# Side-Chain Substitutions in a Minibinder Against a Phage Tail Assembly Chaperone

The target is a phage tail assembly chaperone, of which the sequence below may be a single domain.

Target sequence: MATKFTLQPKPTFKANVTIPRAGDEDGVLTFTFNHKPLKELADLEKLEGKTATDFLLEIIAGWALPDKFNADNLAELIENYPAAMKAITETYYRELLGQREKN

Starting binder sequence: SKEMKEVVDEAIRVIESGENEEEKLLELMGKAYKINFPIYLRFARLSFIYLRYKDMKIKEKLRELV

Co-folded model of the target and the binder:
């Protein structure tokens, strides 16, 4: 698909998430994120009976781990690496809002 | 909660000071994350909007979180 600017973005984008690990160097995991409008994100942030992992399931389309991306494996990632929840969320908003070294 | 109000009040002071805004707001995000995840999400989004655009209206949106 061409990289021409269009009113509607590509449905997904990739970003590297740096995850702090206890007793180890930071790990880097590539996620494929869903490109969501800010209004949709504001509604998702209410959560209304949903968990933090449910929020991540809405914004993530996949990851570069050999394990399949699904709710159980995402929950396992967060249980094993609690810092991942914050790291993923902040990378998502940083990339979505254009807080990069370049425009 | 009173803890979250303190985080929000400090974020407003950071925005008003204009000093080390990114570093300080990221630290406050860590505190918000430990207190209330739904409010943390909104706090994080508003903080990144402020850092990108320096929109002072963000202060009032932050006050509305608590």
């Amino acid at each position: 698909m061409a990289t021409k600017f269009t009113l509607q973005p590509k449905p997904t984008f990739k970003a590297n998430v740096t995850i702090p690990r206890a007793g180890d160097e930071d790990g880097v995991l590539t996620f494929t994120f869903n490109h969501k409008p800010l209004k949709e994100l504001a509604d998702l942030e209410k959560l209304e009976g949903k968990t933090a992992t449910d929020f991540l399931l809405e914004i993530i389309a996949g990851w570069a781990l050999p394990d399949k991306f699904n709710a159980d494996n995402l929950a396992e990632l967060i249980e094993n690496y609690p810092a991942a929840m914050k790291a993923i969320t902040e990378t998502y908003y940083r990339e979505l809002l254009g807080q990069r070294e370049k425009n | 909660s009173k803890e979250m109000k303190e985080v929000v009040d400090e974020a407003i002071r950071v925005i008003e000071s204009g000093e080390n805004e990114e570093e300080k707001l990221l630290e406050l995000m860590g505190k918000a994350y430990k207190i209330n995840f739904p409010i943390y999400l909104r706090f994080a989004r508003l903080s990144f909007i402020y850092l990108r655009y320096k929109d002072m209206k963000i202060k009032e949106k932050l006050r509305e979180l608590v």

Every structure and every binding outcome described here is a computed estimate, not a measurement, and would need experiments to confirm it.

## Step 1: Phe37→Trp, Arg45→Asn, Arg52→Thr

Once Phe37→Trp, Arg45→Asn and Arg52→Thr are made together, the binder is predicted to grip the target far more loosely than the running best, here the starting design, which is therefore kept. All three positions lie on the binder's helix 3. In the starting design, Phe37 sits against the target's Leu47, Ala52 and Met85. Arg45 lies over Ala42, Glu45 and Tyr93 and forms a salt bridge with Glu45, while Arg52 rests on Gln99. The variant's modelled pose is too uncertain for new contacts to be read. Asparagine has no charge to offer Glu45, which may contribute to the loss, but the three substitutions cannot be separated.

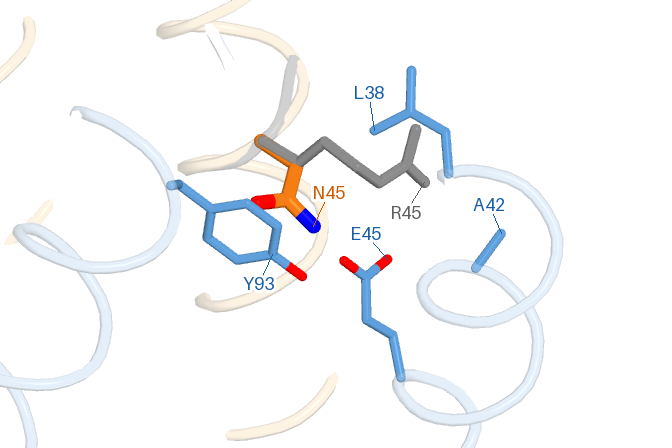
Close-up of Arg45→Asn, with the variant laid onto the earlier design's pose (old side chain gray, new one orange, target residues blue), showing target residues Leu38, Ala42, Glu45 and Tyr93. Throughout, dashed lines are the polar contacts of just the one model drawn; the discussion ignores those that don't recur across predictions.

## Step 2: Leu41→Tyr

When Leu41→Tyr is modelled, the complex with the target is strongly destabilized, and the running best does not change. Leu41, on helix 3, packs against the target's Glu45 and Phe55. No reliable placement emerges for the tyrosine, so its contacts remain unknown. A plausible reason is that tyrosine is larger and more polar than the leucine that lies beside Phe55.

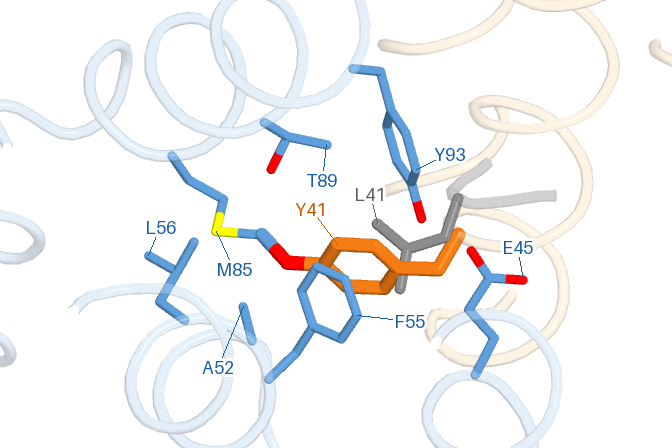
Close-up of Leu41→Tyr, with target residues including Glu45, Phe55, Met85 and Tyr93.

## Step 3: Arg52→Lys

Judged against the running best, the Arg52→Lys variant's predicted hold on the target is neither firmer nor looser, so the substitution is not carried forward. Arg52 rests on the target's Gln99, near the far end of helix 3; Lys52 leans on Leu97 instead. Both side chains are long and positively charged, which probably explains why exchanging one for the other matters so little.

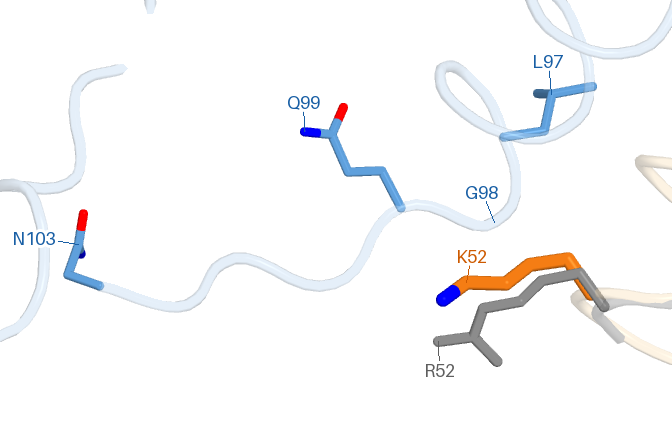
Close-up of Arg52→Lys, with target residues Leu97, Gly98, Gln99 and Asn103.

## Step 4: Tyr33→Gln, Leu41→Glu, Ile49→Leu

The predicted binding outcome for Tyr33→Gln, Leu41→Glu and Ile49→Leu, with the running best as the point of comparison, is a large loss, and all three are dropped. Tyr33, on helix 2, covers the target's Met85 and Lys86. Leu41 packs on Glu45 and Phe55, and Ile49 on Leu97. The model gives the variant no trustworthy pose. Glutamate at position 41 would bring a negative charge close to the target's own Glu45, a likely source of repulsion, although the shares of the three substitutions stay unresolved.

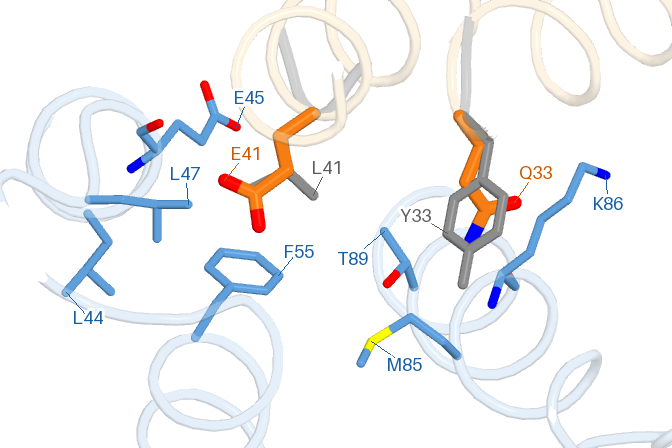
Close-up of Leu41→Glu and Tyr33→Gln, with the variant laid onto the earlier design's pose, showing target residues including Glu45, Phe55, Met85 and Lys86.

## Step 5: Tyr40→Trp

Once Tyr40→Trp is made, the binder is predicted to grip the target more loosely than the running best does, and Tyr40 is retained. This helix 3 tyrosine packs on the target's Thr89 and Glu90 and hydrogen-bonds to Glu90. How tryptophan sits is not settled by the model. Tryptophan keeps an aromatic ring but is bulkier and lacks tyrosine's hydroxyl, so it may be a poor stand-in beside a charged glutamate.

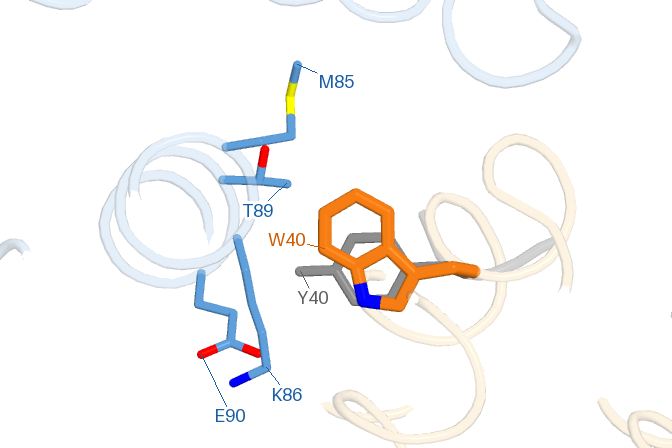
Close-up of Tyr40→Trp, with target residues Met85, Lys86, Thr89 and Glu90.

## Step 6: Gly30→Ser, Ile49→Met

When Gly30→Ser and Ile49→Met are modelled together, the complex with the target is stabilized, and the pair becomes the new running best. Gly30, on helix 2, only grazes the target's Lys86, whereas Ser30 hydrogen-bonds to it. At position 49 the contact with Leu97 survives the exchange of one hydrophobic side chain for another. The binder's Ala44 also comes to rest on Tyr93. The new polar contact with Lys86 may help, but this step alone cannot divide the gain between the two substitutions.

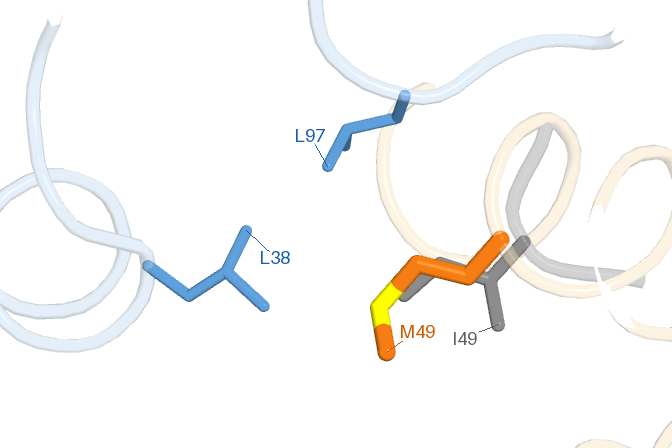
Close-up of Ile49→Met, with target residues Leu38 and Leu97.

## Step 7: Ser30→Tyr

Judged against the running best, the Ser30→Tyr variant's predicted hold on the target is looser, and Ser30 stays. Tyr30 still lies against the target's Lys86, but the hydrogen bond made by serine is gone. Farther along the binder, Arg52 loses its packing on Leu97 and Gly98. The large ring may simply suit this position less well than the small polar serine.

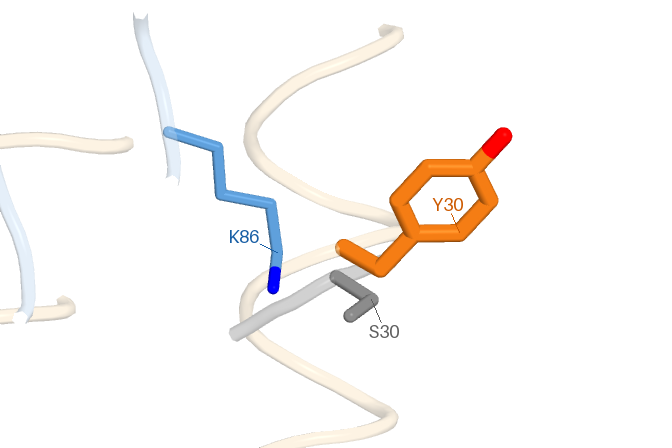
Close-up of Ser30→Tyr, with target residue Lys86.

## Step 8: Tyr40→Met, Leu41→Phe, Arg52→Lys

The predicted binding outcome for Tyr40→Met, Leu41→Phe and Arg52→Lys, with the running best as the point of comparison, is a large loss; none is kept. In the running best, Tyr40 packs on the target's Thr89 and Glu90 and hydrogen-bonds to Glu90, Leu41 touches Glu45, Leu47 and Phe55, and Arg52 packs on Leu97 and Gly98. The variant's own contacts cannot be read with confidence. Methionine cannot replace tyrosine's hydrogen bond to Glu90, which may be part of the cost. Arg52→Lys was neutral by itself in the starting design, so suspicion falls more on the other two.

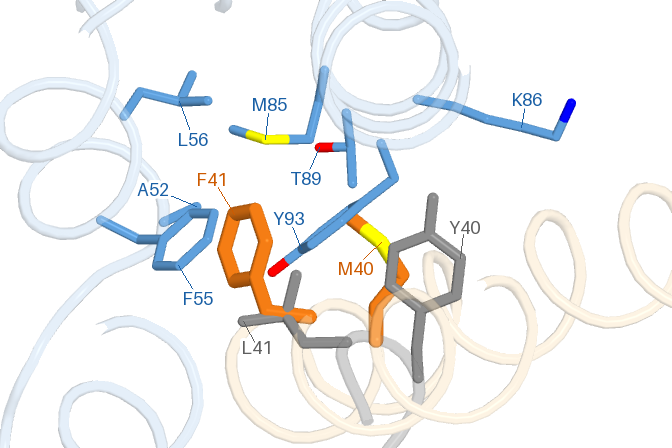
Close-up of Leu41→Phe and Tyr40→Met, with target residues including Phe55, Met85, Thr89 and Tyr93.

## Step 9: Arg42→Gln

Once Arg42→Gln is made, the binder is predicted to grip the target more tightly than the running best does, and Gln42 is carried forward. Position 42 is on helix 3, where both the arginine and the glutamine pack on the target's Glu45. Two contacts elsewhere disappear: Ala44 with Tyr93, and Arg52 with Gly98. Nothing in these contacts accounts for the gain, which is surprising given that arginine carries the charge opposite to glutamate's.

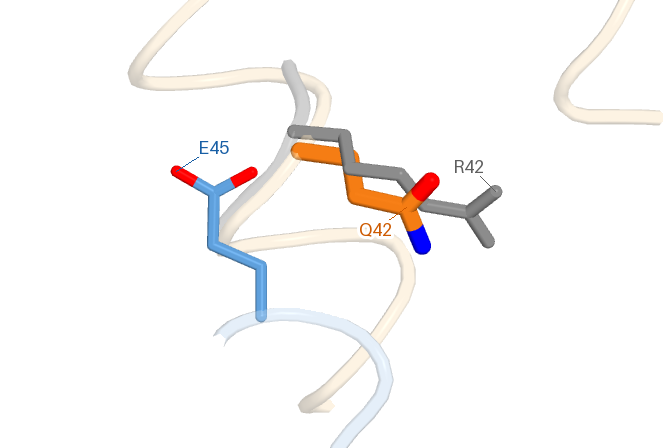
Close-up of Arg42→Gln, with target residue Glu45.

## Step 10: Phe37→Met

When Phe37→Met is modelled, the complex with the target is stabilized, and Met37 joins the running best. Phe37 packs on the target's Leu47, Ala52 and Met85; Met37 keeps the first two and gives up Met85. Next to it, the binder's Pro38 gains a contact with Lys46. Methionine is hydrophobic like phenylalanine but slimmer and more flexible, which may let it settle better here.

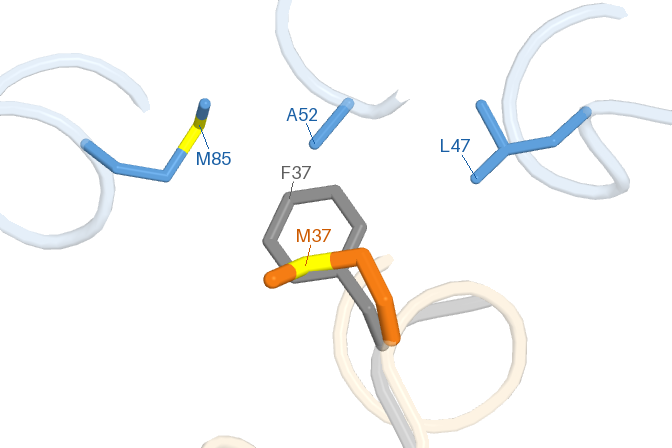
Close-up of Phe37→Met, with target residues Leu47, Ala52 and Met85.

## Step 11: Met29→Arg, Arg52→Ile, Lys57→Glu

Judged against the running best, the variant with Met29→Arg, Arg52→Ile and Lys57→Glu has a predicted hold on the target that is neither firmer nor looser, and the running best stands. On helix 2, Met29 packs on the target's Glu90, and Arg29 adds a salt bridge to that packing, as opposite charges allow. Arg52 gives up hydrogen bonds to the backbone of Leu97 and Gly98, while Ile52 packs on Leu97 and Gln99. Tyr53 now packs on Leu97 and hydrogen-bonds to its backbone, but Tyr40 loses Thr89. Position 57, on helix 4, has no steady target contact either way. Gains and losses may roughly cancel.

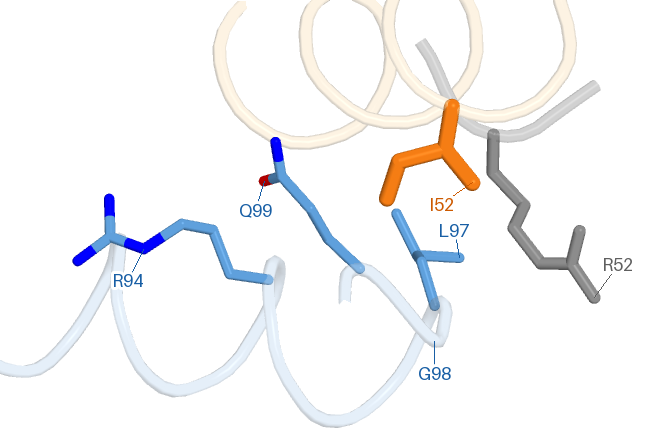
Close-up of Arg52→Ile, with target residues Arg94, Leu97, Gly98 and Gln99.

## Step 12: Tyr40→Gln

The predicted binding outcome for Tyr40→Gln, with the running best as the point of comparison, is a large loss, so Tyr40 remains. It packs on the target's Thr89 and Glu90 and hydrogen-bonds to Glu90. The glutamine variant has no dependable pose. Glutamine is polar but has no aromatic ring, which suggests that polarity alone is not enough at this position.

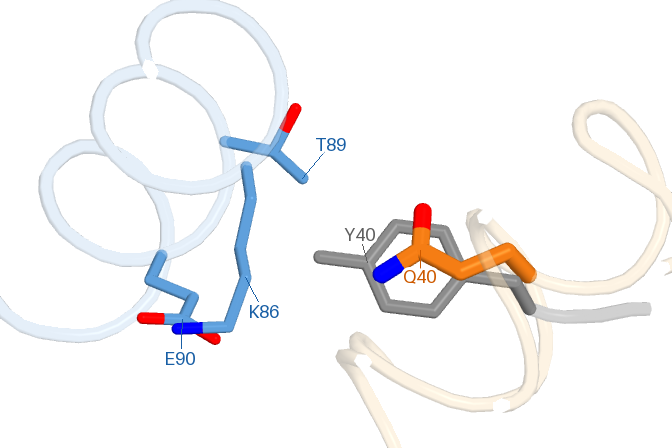
Close-up of Tyr40→Gln, with target residues Lys86, Thr89 and Glu90.

## Step 13: Pro38→Asn, Arg45→Tyr, Arg52→Phe

Once Pro38→Asn, Arg45→Tyr and Arg52→Phe are made, the binder is predicted to grip the target far more loosely than the running best does, and all three are set aside. Tyr45 still packs on the target's Ala42, Glu45 and Tyr93, and adds Leu41, but the salt bridge with Glu45 is lost. Asn38 keeps Leu47, loses Lys46 and hydrogen-bonds to the backbone of Ala52. Phe52 packs on Leu97 and Gly98 without arginine's hydrogen bonds to their backbone. Nearby, Met37 trades Leu47 for Met85, and the binder's Leu41 leaves Glu45. Losing the charge pairing at position 45 is a reasonable suspect, but not an isolated one.

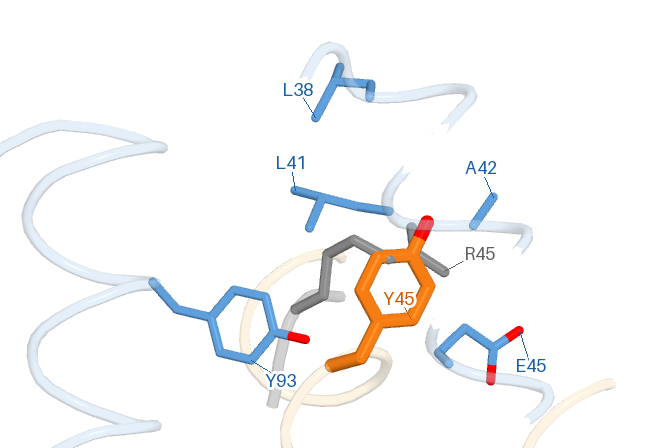
Close-up of Arg45→Tyr, with target residues Leu38, Leu41, Ala42, Glu45 and Tyr93.

## Step 14: Leu25→Phe, Met29→Arg, Arg52→Ile

When Leu25→Phe, Met29→Arg and Arg52→Ile are modelled together, the complex with the target is stabilized, and all three enter the running best. Arg29 packs on the target's Glu90 and forms a salt bridge with it, despite the like charges of Lys86 and Arg94 nearby. Ile52 packs on Leu97 and Gln99, and Tyr53 again packs on Leu97 and hydrogen-bonds to its backbone, while Tyr40 loses Thr89. Position 25, on helix 2, has no steady target contact before or after. The same changes at 29 and 52 were neutral alongside Lys57→Glu, so the contacts do not show why this combination fares better.

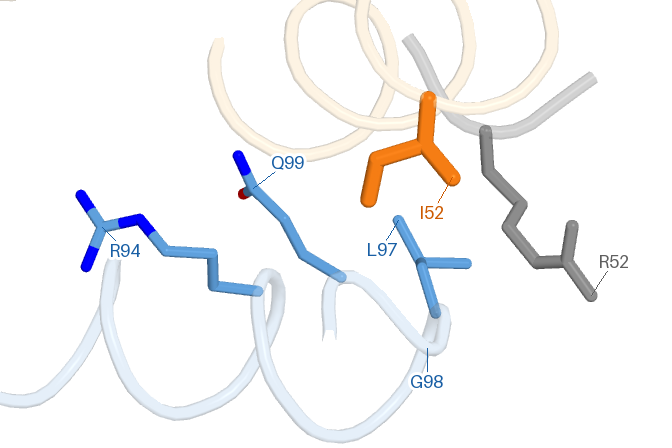
Close-up of Arg52→Ile, with target residues Arg94, Leu97, Gly98 and Gln99.

## Step 15: Leu41→Tyr

Judged against the running best, the Leu41→Tyr variant's predicted hold on the target is far looser, and Leu41 is kept. The leucine packs on the target's Glu45, Leu47 and Phe55. With tyrosine the binder adopts a different pose, in which Tyr41 lies against Leu38 and Ala42. The larger, more polar side chain probably does not fit the leucine's place.

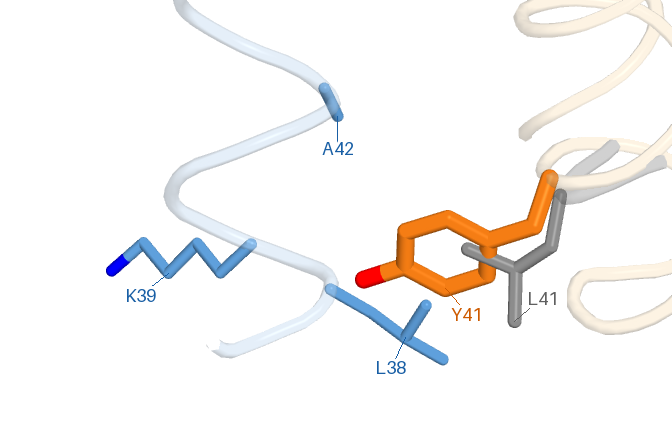
Close-up of Leu41→Tyr, with the old binder laid onto the new pose, showing target residues Leu38, Lys39 and Ala42.

## Step 16: Tyr33→Phe

The predicted binding outcome for Tyr33→Phe, with the running best as the point of comparison, is a wash, and Tyr33 stays. Both side chains pack on the target's Met85 and Lys86. The two differ only by a hydroxyl, which seems to contribute little here.

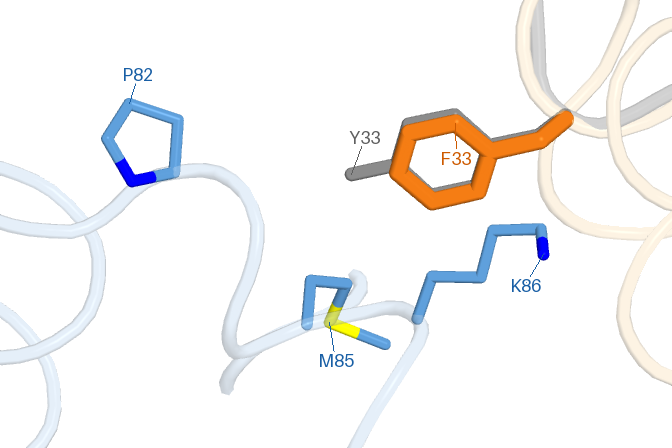
Close-up of Tyr33→Phe, with target residues Pro82, Met85 and Lys86.

## Step 17: Tyr33→Phe, Met37→Phe, Gln42→Arg

Once Tyr33→Phe, Met37→Phe and Gln42→Arg are made, the binder is predicted to grip the target more loosely than the running best does, and none is adopted. Phe37 regains the target's Met85 while keeping Leu47 and Ala52, and Arg42 still packs on Glu45. Elsewhere, Pro38 loses Lys46, Arg45 loses Ala42 and Tyr53 loses Leu97. Since Tyr33→Phe alone was neutral, the loss more likely comes from position 37, position 42 or both.

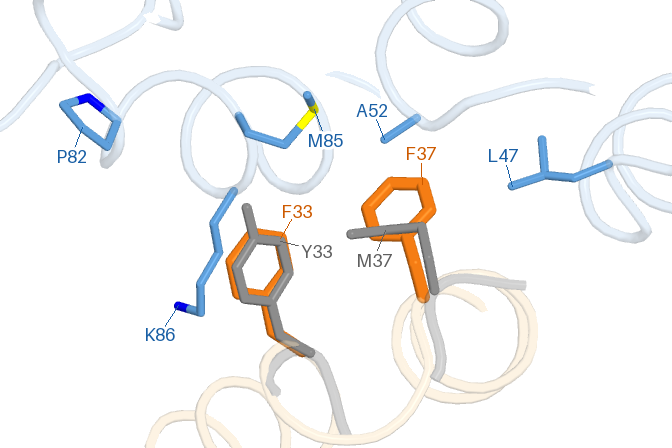
Close-up of Met37→Phe and Tyr33→Phe, with target residues Leu47, Ala52, Pro82, Met85 and Lys86.

## Step 18: Tyr33→Phe, Pro38→Val, Arg45→Ala

When Tyr33→Phe, Pro38→Val and Arg45→Ala are modelled together, the complex with the target is strongly destabilized, and the running best is unchanged. Pro38 packs on the target's Lys46 and Leu47, and Arg45 on Ala42, Glu45 and Tyr93, with its salt bridge to Glu45. The variant's pose is not reliable enough to describe. Alanine is short and uncharged and cannot form that salt bridge, a probable contributor, though Pro38→Val may share the blame.

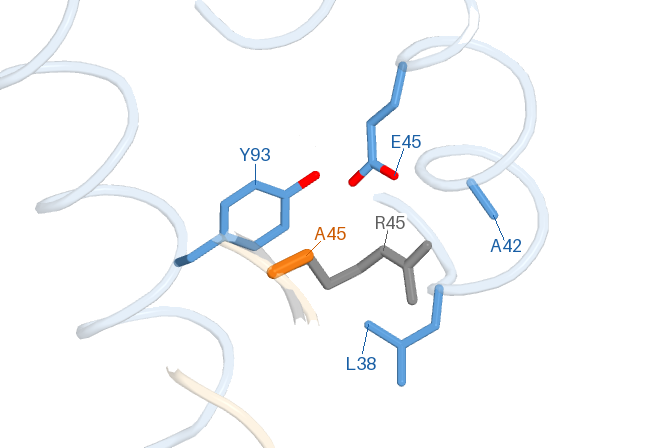
Close-up of Arg45→Ala, with the variant laid onto the earlier design's pose, showing target residues Leu38, Ala42, Glu45 and Tyr93.

## The Final Design

The overall best is the design adopted at Step 14, predicted to bind far more tightly than the starting design. It carries Leu25→Phe, Met29→Arg, Gly30→Ser, Phe37→Met, Arg42→Gln, Ile49→Met and Arg52→Ile.

Final binder sequence: SKEMKEVVDEAIRVIESGENEEEKFLELRSKAYKINMPIYLQFARLSFMYLIYKDMKIKEKLRELV

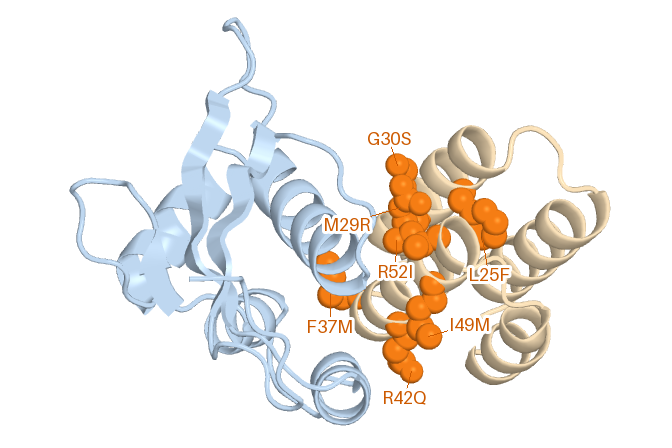
The whole final complex, with the target in pale blue, the binder in pale orange, and the side chains that differ from the start as orange spheres.

## What This Target Wants from a Binder

The predictions favor a binder whose helix 3 carries most of the interface, with helix 2 supporting it. Position 41 calls for leucine beside the target's Glu45, Leu47 and Phe55: tyrosine fails there twice on its own, and phenylalanine and glutamate appear only in combinations that lose heavily. Position 40 calls for tyrosine, which pairs an aromatic ring with a hydrogen bond to Glu90. Tryptophan costs binding there and glutamine costs more, while methionine was tried only in a losing combination.

Arginine at position 45 looks valuable for its salt bridge with Glu45. Every variant without it loses heavily, though always with other changes present. Proline at 38 is likewise absent only from losing combinations, so its worth is less certain.

Some positions reward modest side chains. Serine at 30 is favored over tyrosine near Lys86, and methionine at 37 over phenylalanine against Leu47 and Ala52. Glutamine at 42 is favored over arginine, for reasons the contacts leave open. Position 33 accepts tyrosine or phenylalanine over Met85 and Lys86, and position 49 does well with a hydrophobic side chain against Leu97.

Arginine at 29, facing Glu90, and isoleucine at 52, near Leu97 and Gln99, belong to the best design, but their separate effects are unknown, as is that of phenylalanine at 25. What the predictions most clearly advise against is enlarging the side chain at 41, replacing the tyrosine at 40, or placing a bulky ring at 30.